# Stepwise substitution of a nanobody against the Salmonella enterica fimbrial subunit

The target was a fimbrial subunit from *Salmonella enterica*, and the binder was a nanobody, numbered sequentially along its chain rather than by an antibody scheme.

Target sequence: MTLQDEFASLFTAAGQTAGDKDFTIELENCDANVYSSVQARFEGTLDGTDATILKNEDDAENIGVQILDKSSTPMTFNDLQAWSAAVALTEGVTELSMPFTARYISTAVPVKSGTVDATATFYLQYN

Starting nanobody sequence: QVQLQESGGGLVQAGGSLRLSCKASGITVSNSMMTWYRQAPGKERELVALINVDGKTYTVDSVKGRFTISRDNVQNTVYLEMNNLKPEDTAVYYCNAHSLSRLRNYWGQGTQVTVSS

A model of the two together, with the target as the first chain:
Amino acid sequence: MTLQDEFASLFTAAGQTAGDKDFTIELENCDANVYSSVQARFEGTLDGTDATILKNEDDAENIGVQILDKSSTPMTFNDLQAWSAAVALTEGVTELSMPFTARYISTAVPVKSGTVDATATFYLQYN
Amino acid sequence: QVQLQESGGGLVQAGGSLRLSCKASGITVSNSMMTWYRQAPGKERELVALINVDGKTYTVDSVKGRFTISRDNVQNTVYLEMNNLKPEDTAVYYCNAHSLSRLRNYWGQGTQVTVSS
């Protein structure tokens, strides 16, 4: 994903966020008779010491990526206890979409335009 | 608590104009990154225009020169002035807020804009 010069210039201080992009984790063959909900946690390479910010692995600078769960709460990466808000398994449903949002966050200014590439691994917990 | 209420949508002929409003409560628009998104049927929601806390704006190329984002800090309201509307601008338009002091993103319910040819 490419961050344009004009967009990058909108960030005027560290910690500003913008650019929501929704995504889902799609589950199949769920058994609502055994489990009532599903949660996710994420692991990835951090930008510095803030465990909510994924490092950009491409050439845009001073910009990172956060992942928000359906409660719009930033996920803490690399934490075995940091589960997303639970998504209920409704009786009779075998497929489930878990909604998340990715967003940009400035880590310093000025933000340098370029490509943003951040990667995370997810893990599921059935409850 | 936090609410974003869009208004001003409707049916308009190509070449016409509309002004959308997003009235905020529970957050302050001048302390937020405020964004208009739109979603056409069968398409992903896309960013249209953004205004930052300093009042600097960004508008995507497809609407640049036709759409203008602005805000009124006294009314705590963000606007999208849409001129020279085209059928491809037909979509539900959503207001979005990223508060500097909050960790959450906030969305309005959307307002329909329909541009007839």

All structures and binding effects described here were computed; nothing was measured.

## L50G + D54E

The first step changed two CDR2 residues of the starting nanobody, which served as the first parent sequence. L50 packed on the target's L10, while D54 came near T12 with little real contact. L50 was replaced by glycine and D54 by glutamate.

Predicted binding was improved, and both substitutions were carried forward. G50 had no lasting contact of its own, but E54 now packed on T12. Nearby, the binder's L47 gained packing on F7 and K56 on S9, although R104 and N105 in CDR3 each lost a hydrogen bond. Glutamate is longer than aspartate by one carbon, which probably explains its reach to T12. The two changes were not separated.

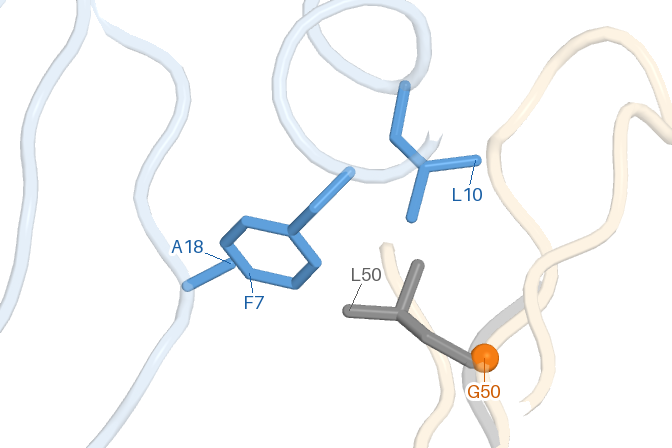
Close-up of L50G, with the old side chain in gray, the new one in orange and target residues F7, L10 and A18 in blue. Only one of the repeated predictions is pictured each time, with dashes for its possible hydrogen bonds; some don't hold up in repeat predictions, and the text doesn't count them.

## N105Q

N105 lies in CDR3. In the parent sequence it hydrogen-bonded to the target's D20 and S72 and packed on D20. This step lengthened it to glutamine, which keeps the amide group.

Predicted binding was greatly reduced, so the parent sequence was kept. Q105 hydrogen-bonded to S72 and R103 but lost D20. The neighboring L103 lost its backbone hydrogen bond to R103, and R104 no longer packed on S72. Since the chemistry of the side chain was conserved, its extra length is the likely cause.

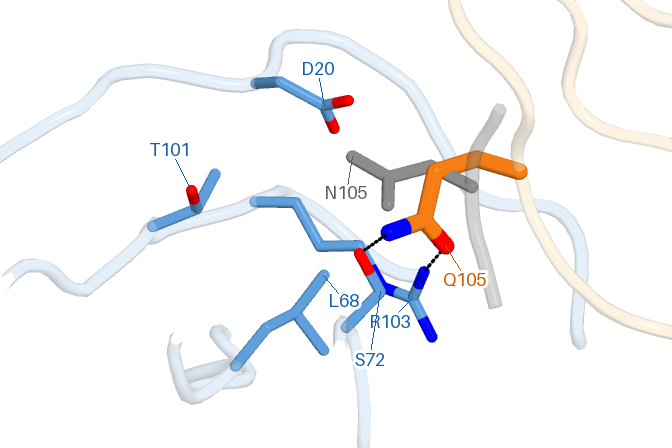
Close-up of N105Q, with target residues D20, L68, S72, T101 and R103.

## G50L + N105D

This step restored leucine at position 50 in CDR2, where G50 made no steady contact, and replaced N105, the CDR3 partner of D20 and S72, with aspartate.

The pair was expected to hurt binding, though less severely than N105Q, and neither change was kept. L50 packed on L10 again. D105 formed a salt bridge with R103 and a hydrogen bond to T17, but it also sat close to D20, another negative charge. Repulsion between the two acids may have outweighed the new contacts. The restored leucine could also have contributed, as the step did not isolate either change.

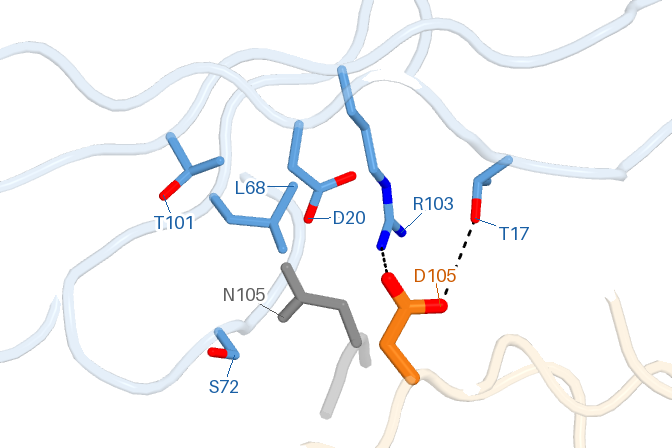
Close-up of N105D, with target residues T17, D20, L68, S72, T101 and R103.

## Y58K

Y58, in CDR2, packed on the target's E6, F7 and L10. The substitution put lysine in its place, exchanging an aromatic ring for a flexible, positively charged chain.

Predicted binding was greatly reduced, and the parent sequence stood. The variant had no reliably predicted placement, so no new contacts can be described. Lysine could in principle attract E6, but it offers no ring to set against F7 and L10, which is a plausible reason for the loss.

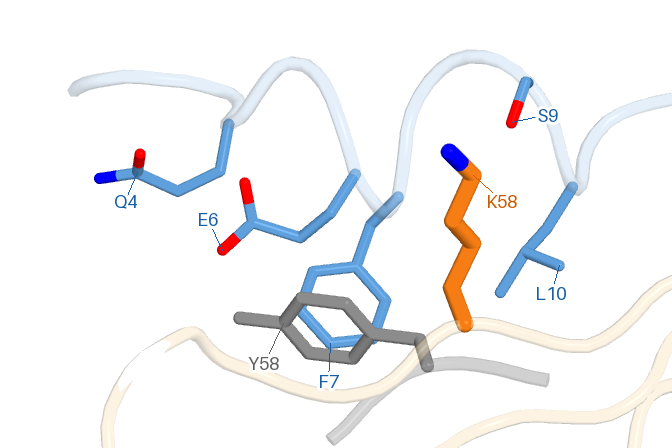
Close-up of Y58K, with target residues Q4, E6, F7, S9 and L10.

## E54W + K56I

Two charged CDR2 residues were replaced together. E54, which packed on T12, became tryptophan, and K56, which packed on S9 and L10, became isoleucine.

The double substitution was expected to hurt binding badly, and the parent sequence was unchanged. The predicted complex was too uncertain to show what either new residue touched. Both changes swapped a charged side chain for a hydrophobic one, which may have suited this edge of the interface poorly, but their separate effects are unknown.

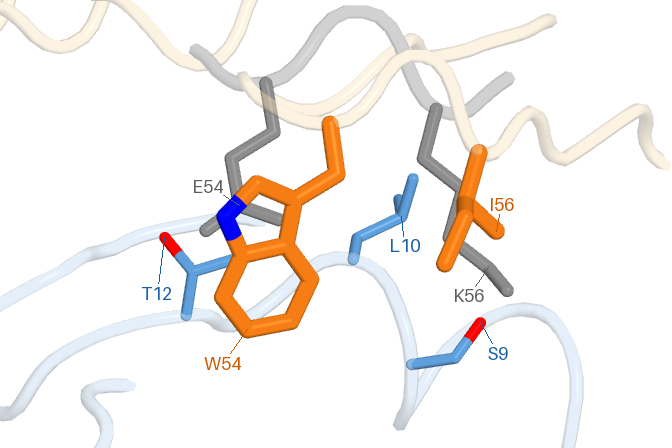
Close-up of K56I and E54W, with target residues S9, L10 and T12.

## N52K + R104A

N52, in CDR2, hydrogen-bonded to the backbone of L10 and packed on the same residue. R104, in CDR3, packed on S72. This step introduced lysine at position 52 and alanine at position 104.

Predicted binding fell sharply, and neither substitution was carried forward. No dependable arrangement of the interface emerged. One possible reason is that lysine, longer than asparagine and charged, fitted poorly against the hydrophobic L10. The loss cannot be assigned to one change from this step alone.

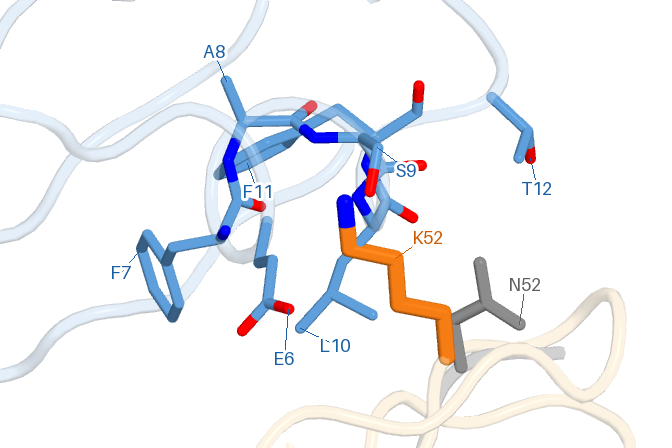
Close-up of N52K, with the variant laid onto the earlier design's pose and target residues E6, F7, A8, S9, L10, F11 and T12.

## V53F + N105D

V53, in CDR2, lay close to T12 and Q16 but made only marginal contact. It was replaced by phenylalanine, while N105, which bonded to D20 and S72, was again changed to aspartate.

Predicted binding was greatly reduced, and the parent sequence was retained. The model gave no trustworthy position for either new side chain. N105D had carried a smaller penalty when paired with G50L, so the bulk of phenylalanine may have added to the damage here. V53F was never tested alone.

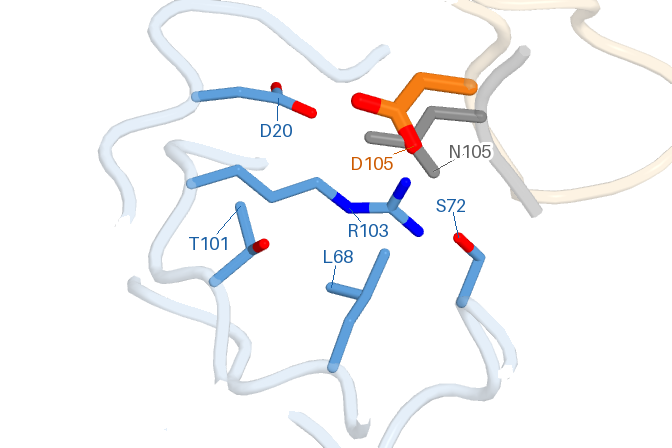
Close-up of N105D, with target residues D20, L68, S72, T101 and R103.

## K56R + T59P

K56 packed on S9 and L10, and T59, also in CDR2, only grazed E6. This step replaced the lysine with arginine and the threonine with proline.

The pair was expected to be strongly harmful, and the parent sequence stayed in place. Its contacts could not be resolved with confidence. Arginine preserves the positive charge, whereas proline is rigid and lacks a backbone N–H, so a disturbance of the chain beside Y58 is one possible explanation. The contacts neither confirm nor exclude it.

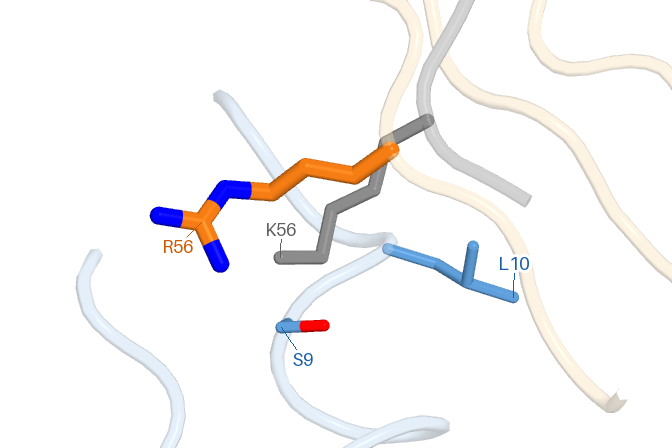
Close-up of K56R, with target residues S9 and L10.

## H98T

H98, in CDR3, hydrogen-bonded to T17 and D20 and packed on T17, A18 and R103. Here it was replaced, on its own, by the smaller threonine.

Predicted binding was reduced, and H98 was kept. T98 had only slight contact with T17. Elsewhere, M33 gained packing on F11 and Q16, and Y37 gained a hydrogen bond to the backbone of G19, but K56 lost L10 and N96 lost its hydrogen bond to D20. Threonine was probably too small to replace the surface covered by histidine.

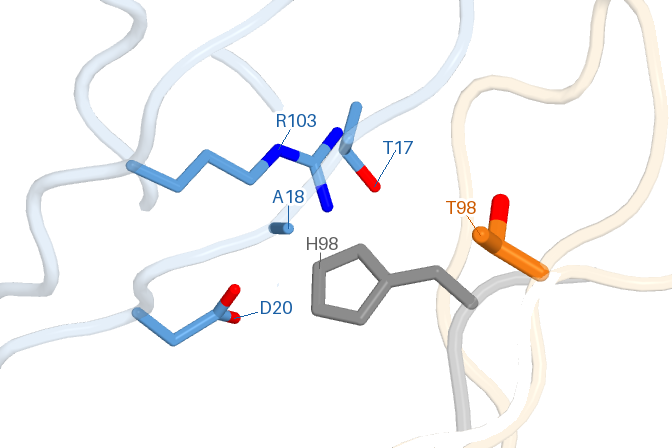
Close-up of H98T, with target residues T17, A18, D20 and R103.

## L103K + N105H

Both changes fell in CDR3. L103 made a hydrogen bond to R103 of the target through its own backbone, and N105 bonded to D20 and S72. Lysine replaced the leucine and histidine the asparagine.

Predicted binding was greatly reduced, leaving the parent sequence as before. The new side chains could not be placed reliably. Putting a charged residue where a hydrophobic one had been may have disfavored the loop, but N105H could equally have been responsible.

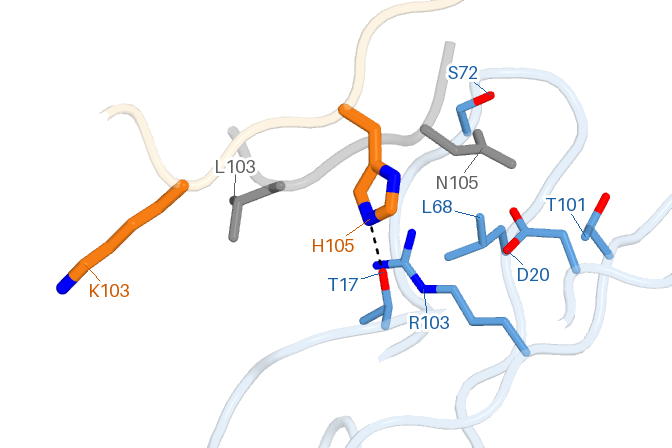
Close-up of N105H and L103K, with target residues T17, D20, L68, S72, T101 and R103.

## L103D + R104N

The next step returned to L103, with its backbone hydrogen bond to R103, and to R104, which packed on S72. They were changed to aspartate and asparagine.

This pair too was expected to hurt binding severely, and it was not adopted. Neither new residue held a steady contact. The effects spread through CDR3: N96 lost its hydrogen bond to D20, H98 its packing on A18, and N105 its packing on D20. As with lysine, a charge had replaced the hydrophobic leucine, which may be the common problem, although each attempt included a second change.

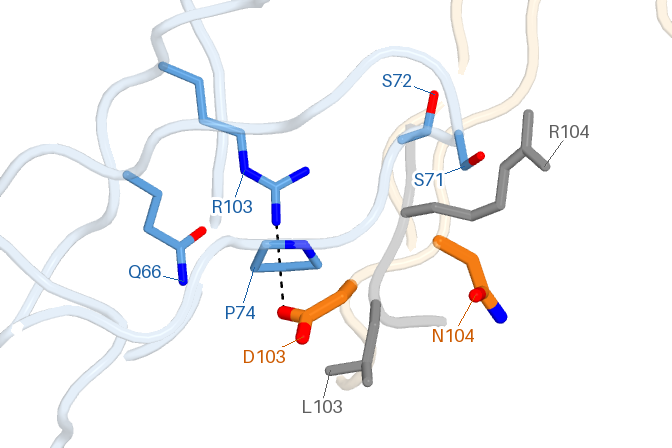
Close-up of L103D and R104N, with target residues Q66, S71, S72, P74 and R103.

## T57A + Y58I

In CDR2, T57 made only passing contact with L10, while Y58 packed on E6, F7 and L10. The substitutions were alanine for the threonine and isoleucine for the tyrosine.

Predicted binding was greatly reduced, and the parent sequence was kept. I58 still packed on E6 and L10 but lost F7, and K56 lost L10. M33 and Y37 gained contacts with F11 and the G19 backbone, without rescuing the prediction. The missing aromatic ring is a likely contributor, though T57A was not tested separately.

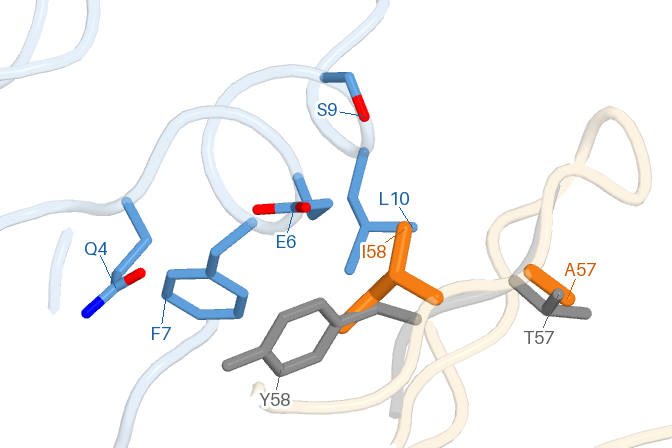
Close-up of Y58I and T57A, with target residues Q4, E6, F7, S9 and L10.

## R104T

R104, in CDR3, packed on S72 in the parent sequence. This step replaced it alone with threonine, which is shorter and uncharged.

Predicted binding was improved, and T104 entered the parent sequence. T104 itself had no steady target contact. M33 now packed on F11 and Q16, and Y37 hydrogen-bonded to the backbone of G19, while N52 lost its bond to the L10 backbone and K56 its packing on S9 and L10. These contacts do not fully explain the gain, because H98T brought the same changes at M33 and Y37 yet was predicted to be worse. The result does suggest that the arginine was dispensable.

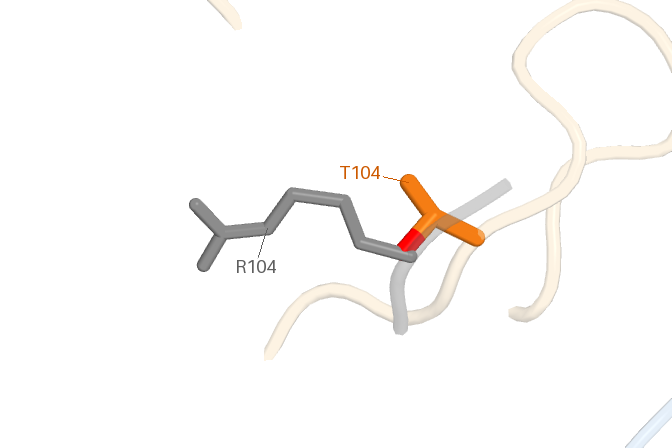
Close-up of R104T, with the old binder laid onto the new pose and no target residue close enough to be drawn.

## E54L + N105T

In the updated parent sequence, E54 still packed on T12, and N105 now hydrogen-bonded to T17. Leucine was introduced at position 54 and threonine at 105.

Predicted binding was greatly reduced, and both changes were dropped. L54 kept its packing on T12, and T105 both bonded to and packed on D20. N52 and K56 regained their earlier contacts, while M33 lost F11 and Q16 and Y37 lost the G19 backbone. The contacts gained and lost do not single out a cause. Removal of the negative charge at position 54 is one possibility.

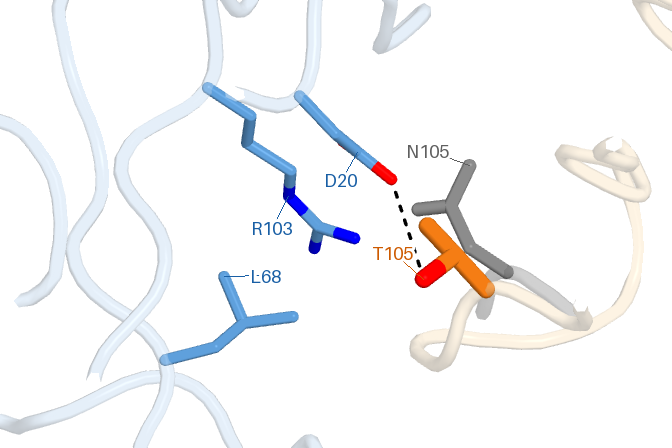
Close-up of N105T, with the old binder laid onto the new pose and target residues D20, L68 and R103.

## Y58F

Y58 again packed on E6, F7 and L10. Its replacement by phenylalanine kept the aromatic ring and removed only the hydroxyl group.

The substitution was expected to hurt binding badly, so Y58 remained. No dependable pose was available to show why. Because the two side chains differ only in the hydroxyl, that polar group probably mattered, even though no hydrogen bond from Y58 to the target had been seen.

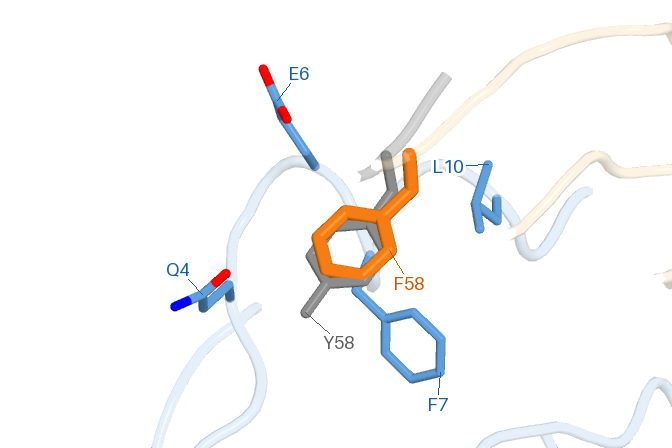
Close-up of Y58F, with target residues Q4, E6, F7 and L10.

## H98Y + N105P

In the current parent sequence, H98 hydrogen-bonded to the backbone of G15 and packed on Q16, while N105 hydrogen-bonded to T17. Tyrosine replaced the histidine, and proline the asparagine.

Predicted binding was improved, and both substitutions were adopted. Y98 kept the hydrogen bond to the G15 backbone and packed on G15, Q16 and T17. P105 had only weak contact with T17 and R103. The larger aromatic side chain of Y98 probably helped by covering more of the target, but the share owed to proline is unknown.

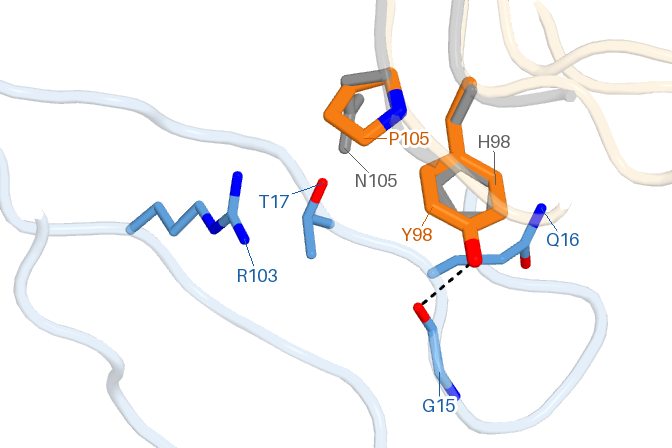
Close-up of H98Y and N105P, with target residues G15, Q16, T17 and R103.

## The final sequence

The best design carried L50G, D54E, H98Y, R104T and N105P. Its predicted binding was far better than that of the starting nanobody, and its interface was modelled with confidence.

Final nanobody sequence: QVQLQESGGGLVQAGGSLRLSCKASGITVSNSMMTWYRQAPGKERELVAGINVEGKTYTVDSVKGRFTISRDNVQNTVYLEMNNLKPEDTAVYYCNAYSLSRLTPYWGQGTQVTVSS

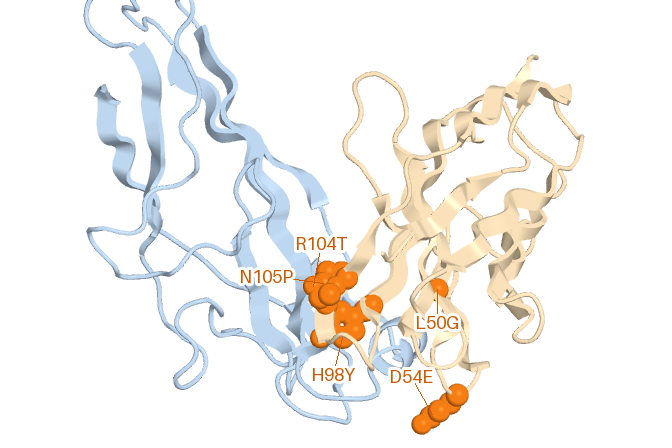
The whole final complex, with the target in pale blue, the binder in pale orange and the side chains that differ from the start as orange spheres.

## What this target wants from a binder

The predictions favored a binder that covers the hydrophobic patch around F7 and L10 and also reaches the strand at G15 to T17. Y58 was the clearest requirement on the first surface. Lysine and phenylalanine each failed there alone, and isoleucine failed alongside T57A, so both the ring and the hydroxyl of tyrosine appear to be needed. M33 added a flexible hydrophobic contact with L10, F11, Q16 and A18.

At position 98, a broad side chain able to hydrogen-bond was favored: threonine was worse, and tyrosine belonged to an improved pair. Glutamate suited position 54 beside T12, where tryptophan and leucine both appeared in failed pairs. Glycine at position 50 was part of an improvement, and restoring leucine was part of a loss, but neither result isolated it.

In the framework, E44, R45 and K64 paired with K21, D22 and E6 of the target. These complementary charges were never altered, so their importance was not tested.

In CDR3, threonine was better than arginine at position 104. Charged replacements for L103 are best avoided, though both were tested only in pairs. Position 105 was sensitive: glutamine failed alone, aspartate, histidine and threonine failed in combinations, and proline succeeded only beside Y98. Changes at N52, V53, K56 and T59 also accompanied large predicted losses, always with a second substitution, so caution there is reasonable but no single culprit is established.

Finally, a longer list of contacts was not a dependable guide. T104 improved the prediction without touching the target, while T105 gained contacts with D20 in a pair that was predicted to bind far worse.